Researcher: An arginine on a strand of the target meets several binder side chains at once. The target is a gammaproteobacterial X-Tfes XVIPCD domain-containing protein, and the binder has 78 residues.

Target: MLPSQPGHADHALYQQIKGGVMQLDAQHGKSWDGASQRMTASLLALAKKEGLSRVDHVVLDNPTGQLAGGEKVFVVQGALNDPAHQRAHMPTVDAVQAPENQSFDRLQAINQTQAQAQAREQQQSLEQSQQAVTQAGPSMAR

Starting binder: MSDKLFDKLENMSNDELYEVLVKLLGDEDDANFILQYLIDDARGYLKFMADNPAEVYSPSQRKRSEKFSEENFEKAIQ

Modeller: That is target Arg87. The binder's Asp30 forms a salt bridge with it, Phe33 and Ile34 lie against it, and Tyr45 hydrogen-bonds to it. The first three sit on helix 3, the tyrosine on helix 4. Every structure and outcome here is computed, not measured.

Researcher: Does the binder variant F48G with R64Q weaken or strengthen the association?

Modeller: It is predicted to weaken it. Glycine removes the helix 4 ring that covers target Pro83 and Ala84, while glutamine removes a helix 5 positive charge near target Arg87. Lost packing may outweigh reduced repulsion, but the variant's placement is uncertain. The start remains our reference, the best design so far.

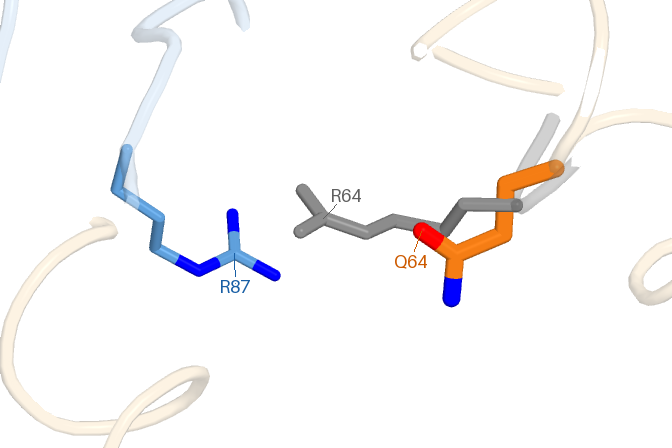
R64Q overlaid on the earlier pose near target Arg87, with the old side chain gray, the new orange and target residues blue. Dashes in these pictures mark polar contacts in a single prediction; the discussion ignores those that don't recur across predictions.

Researcher: Hypothetically, would D41K make binding worse or better?

Modeller: Worse, by prediction. Binder Asp41, on helix 4, only grazes target Asn81, and no reliable pose emerges to explain the cost of reversing its charge.

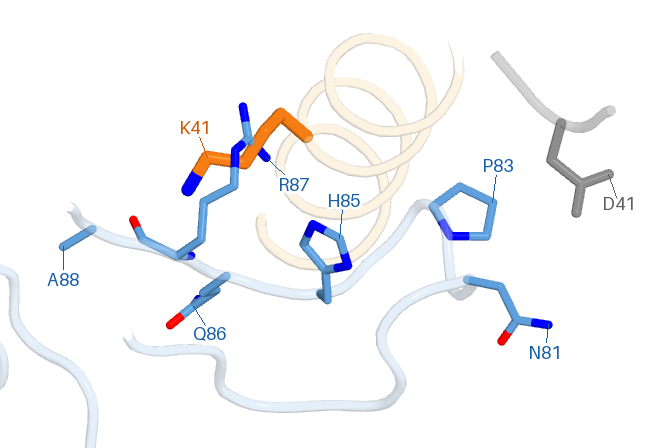
D41K overlaid on the earlier pose, with target Asn81, Pro83 and Arg87.

Researcher: Would it bind better or worse after F33I?

Modeller: Worse, as modelled. The binder's ring spans target Val59, Phe74, Val76 and Arg87. The smaller, branched isoleucine probably cannot cover that largely hydrophobic patch, though its pose is unresolved.

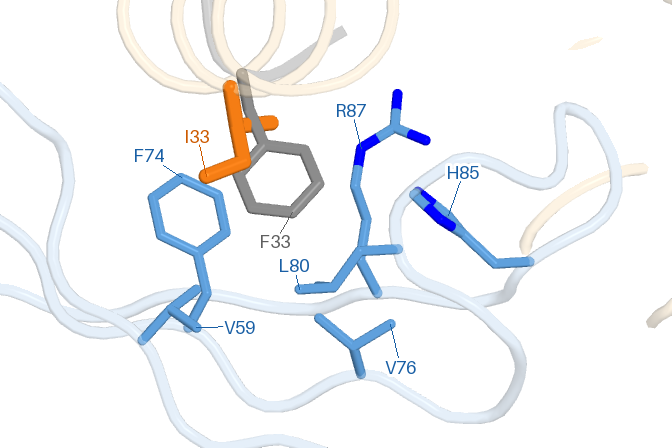
F33I among target Val59, Phe74, Val76 and Arg87.

Researcher: Is L38I with F48Y beneficial, detrimental or neutral?

Modeller: About neutral in the prediction, so neither is kept. Binder Leu38, on helix 3, meets target Asn81 and Pro83, and binder Phe48 meets Pro83 and Ala84. Both changes are conservative, but the new contacts cannot be assigned confidently.

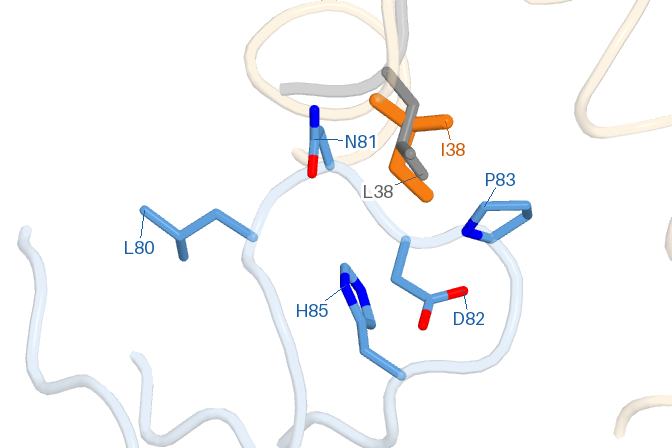
L38I beside target Asn81 and Pro83.

Researcher: Does I39G with F48Y weaken or strengthen the association?

Modeller: It should strengthen it, the prediction says, and this becomes the reference. Binder Tyr48 keeps the packing against target Pro83 and Ala84, while loop position 39 has no lasting contact before or after. Binder Asp30 gains packing against target Arg87, and binder Phe33 trades target Val59 for His85. Neither change can take sole credit.

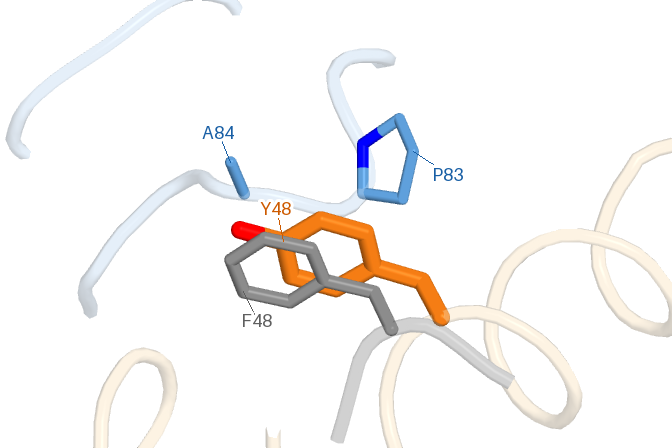
F48Y beside target Pro83 and Ala84.

Researcher: Would F33W with Y45V make binding worse or better?

Modeller: Worse, in the computed comparison. Tryptophan adds contacts with target Val59 and Leu80, including a hydrogen bond to the latter's backbone. Valine still meets target Pro83 but loses tyrosine's hydrogen bond to Arg87. The binder shifts, and its Ile34 leaves that arginine. Either change could be responsible.

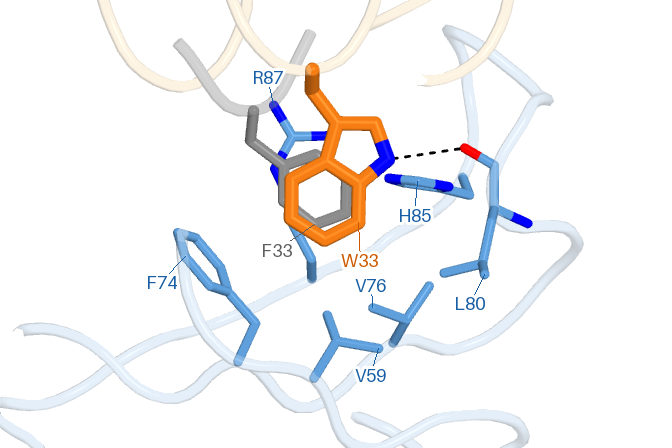
F33W among target Val59, Phe74, Leu80 and Arg87.

Researcher: Would it bind better or worse after D30L with Q61R?

Modeller: Much worse, by prediction, with no dependable pose. Leucine cannot keep the salt bridge to target Arg87, a plausible cause. Binder Gln61, in a loop, only brushes target Glu50, but its replacement may also contribute.

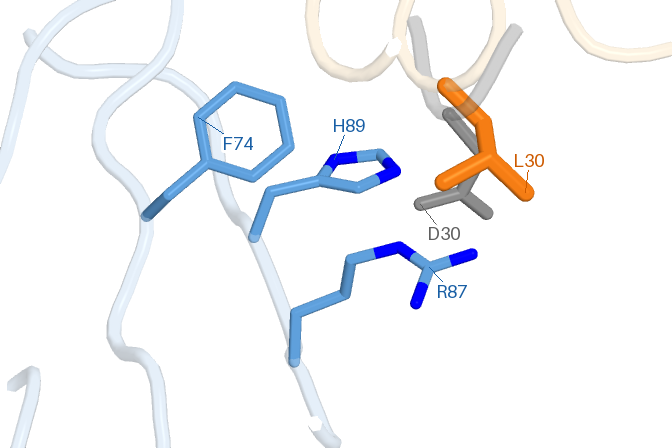
D30L near target Phe74, Arg87 and His89.

Researcher: Which label fits I34E: beneficial, detrimental or neutral?

Modeller: Strongly detrimental, as modelled. Isoleucine rests against target Arg87. Glutamate offers that arginine an opposite charge, yet no convincing complex results, suggesting that this spot needs nonpolar packing.

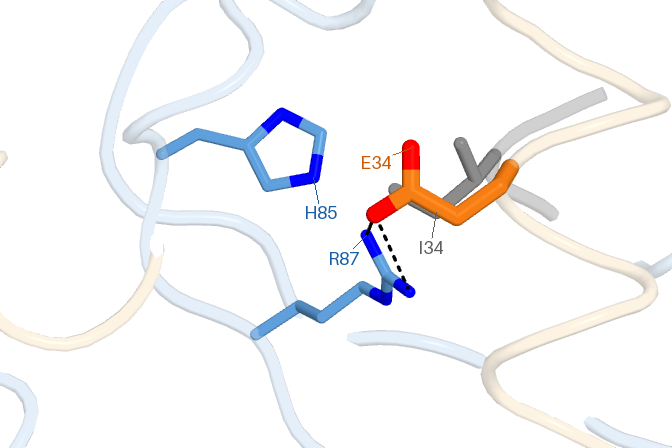
I34E beside target His85 and Arg87.

Researcher: Does D30E with F33E weaken or strengthen the association?

Modeller: It greatly weakens the predicted association and leaves the pose uncertain. One change lengthens the acid paired with target Arg87; the other replaces a ring with a charge beside target Phe74 and Val76. Burying charge is usually costly, but this round cannot separate the two.

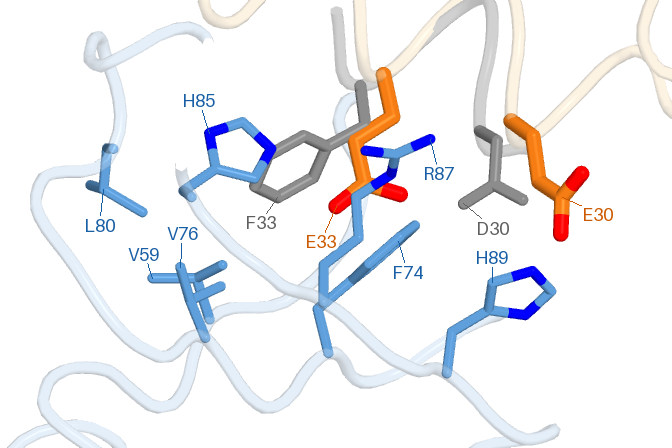
F33E and D30E overlaid on the earlier pose, with target Phe74, Val76 and Arg87.

Researcher: Hypothetically, would Y45E make binding worse or better?

Modeller: Far worse is the prediction. Tyrosine both covers target Pro83 and hydrogen-bonds to Arg87. Glutamate presumably cannot replace that broad ring with its polar tip, though there is no trustworthy pose to inspect.

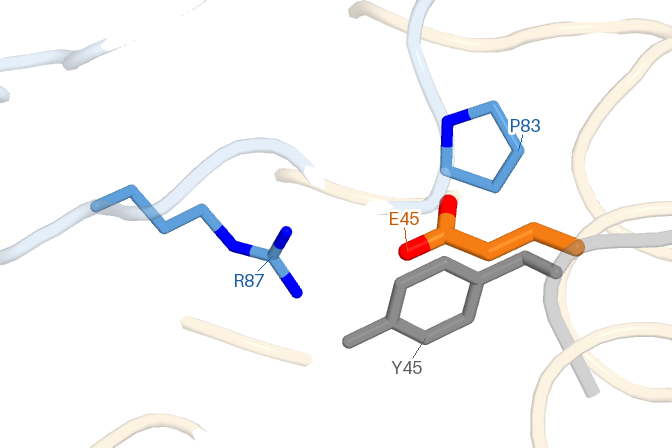
Y45E beside target Pro83 and Arg87.

Researcher: Would it bind better or worse after D27S with D30Y?

Modeller: Much worse, as computed. Binder Asp27, in a loop, hydrogen-bonds to target His89, and binder Asp30 pairs with target Arg87. Removing both acids may undo both links, but the new geometry is unclear.

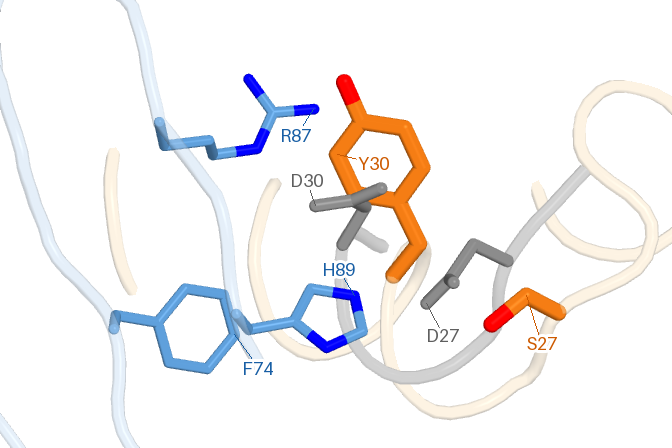
D30Y and D27S overlaid on the earlier pose, with target Phe74, Arg87 and His89.

Researcher: Is G44E beneficial, detrimental or neutral?

Modeller: Strongly beneficial in the prediction, so it joins the reference. Glycine makes no stable contact and glutamate only skims target Pro83, so the contacts do not explain the gain. Replacing a flexible glycine may steady helix 4, which carries the binder's Tyr45 and Tyr48.

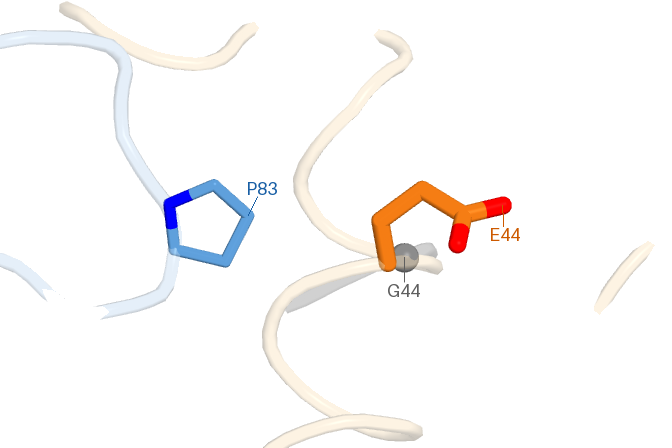
G44E near target Pro83.

Researcher: On this reference, does D41K weaken or strengthen the association?

Modeller: It is again predicted to weaken it. Aspartate has no persistent contact here, lysine just reaches target Asn81, and binder Phe33 regains target Val59. None of that accounts for the loss.

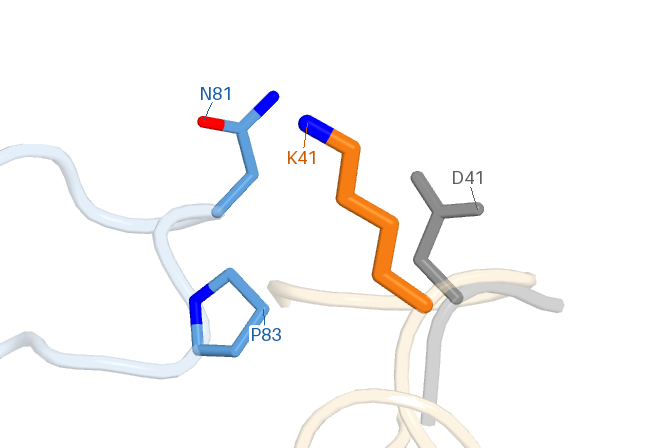
D41K near target Asn81 and Pro83.

Researcher: Would D41K together with E55R make binding worse or better?

Modeller: Better, as modelled, and both are carried forward. Since D41K alone ranks worse, E55R makes the difference in this background. That loop position exchanges a backbone hydrogen bond to target Gln86 for a glancing contact, while binder Tyr37 gains a hydrogen bond to the backbone of target Leu60. The benefit may be indirect.

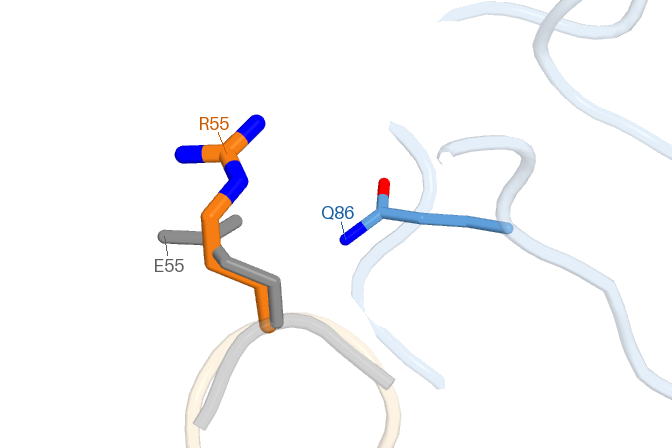
E55R near target Gln86.

Researcher: Would this version bind better or worse after Y45E?

Modeller: Far worse again, by prediction. Glutamate keeps contact with target Pro83 and even forms a salt bridge with Arg87. However, binder Tyr48 loses target Pro83, and binder Tyr37 loses its bond to target Leu60. Charge pairing seems a poor substitute for the ring.

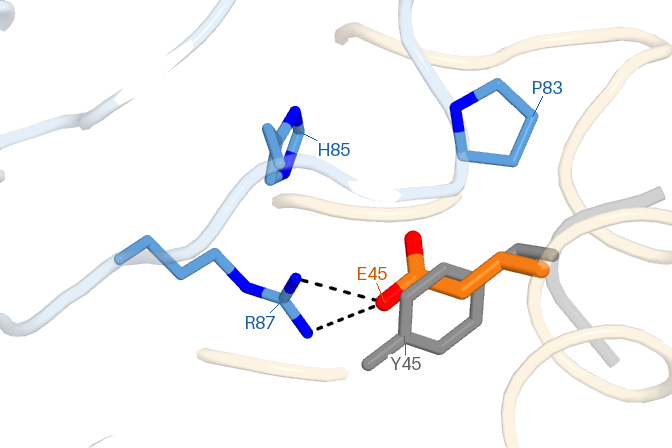
Y45E with target Pro83, His85 and Arg87.

Researcher: Choose a label for D30M: beneficial, detrimental or neutral.

Modeller: Detrimental, as computed. Methionine touches more of the target, lying against Arg87, Ala88 and His89, but gives up the salt bridge. The same contacts of binder Tyr37 and Tyr48 disappear too. At this position, charge appears to matter more than extra packing.

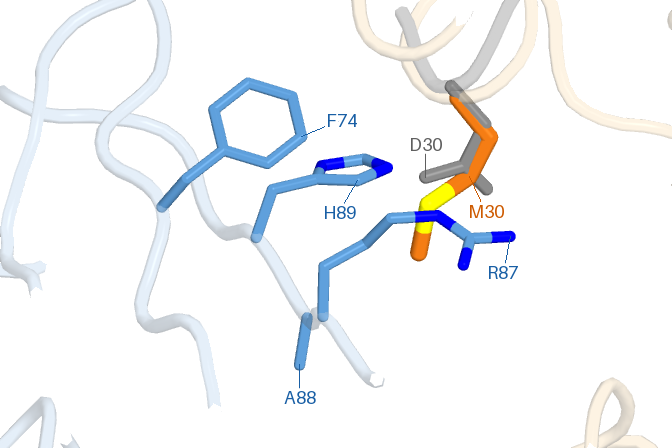
D30M among target Arg87, Ala88 and His89.

Researcher: Does K41Y with R55H weaken or strengthen the association?

Modeller: Neither; predicted binding is similar, so the reference stays. Two marginal contacts become fuller: tyrosine rests on target Asn81, and histidine meets target Ala84 and Gln86 through packing and hydrogen bonds involving backbone. Why these bring no gain is unclear.

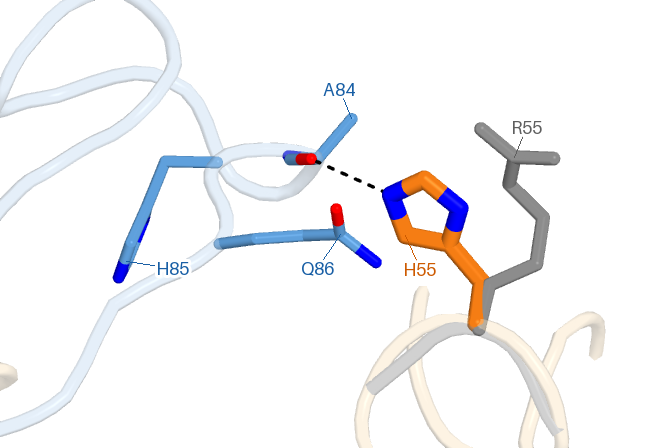
R55H beside target Ala84, His85 and Gln86.

Researcher: Which design ranks highest overall?

Modeller: The one carrying I39G, D41K, G44E, F48Y and E55R. It is predicted to bind far better than the start, with a confidently modelled interface.

Its sequence: MSDKLFDKLENMSNDELYEVLVKLLGDEDDANFILQYLGDKAREYLKYMADNPARVYSPSQRKRSEKFSEENFEKAIQ

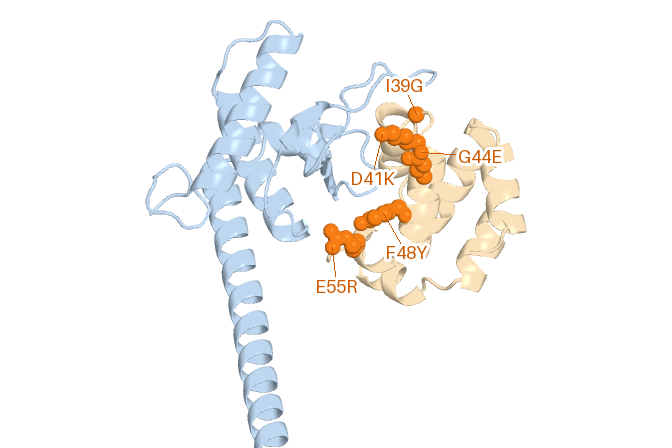
The final complex, with the target pale blue, the binder pale orange and side chains that differ from the start as orange spheres.

Researcher: What does this target want from a binder?

Modeller: The predictions favor surrounding target Arg87 with mixed chemistry from the binder: aspartate at 30 for the salt bridge, phenylalanine at 33 for the adjoining hydrophobic patch, a nonpolar side chain at 34, and tyrosine at 45. They also favor glutamate over glycine at 44, arginine at 55 alongside lysine at 41, and, less certainly, an aromatic ring at 48 over target Pro83 and Ala84.

They disfavor glutamate at binder positions 34 and 45 despite the nearby arginine, losing the ring at 33 or the charge at 30, and D41K alone. Extra contacts do not by themselves improve predicted binding, so preserve the chemistry around target Arg87 first.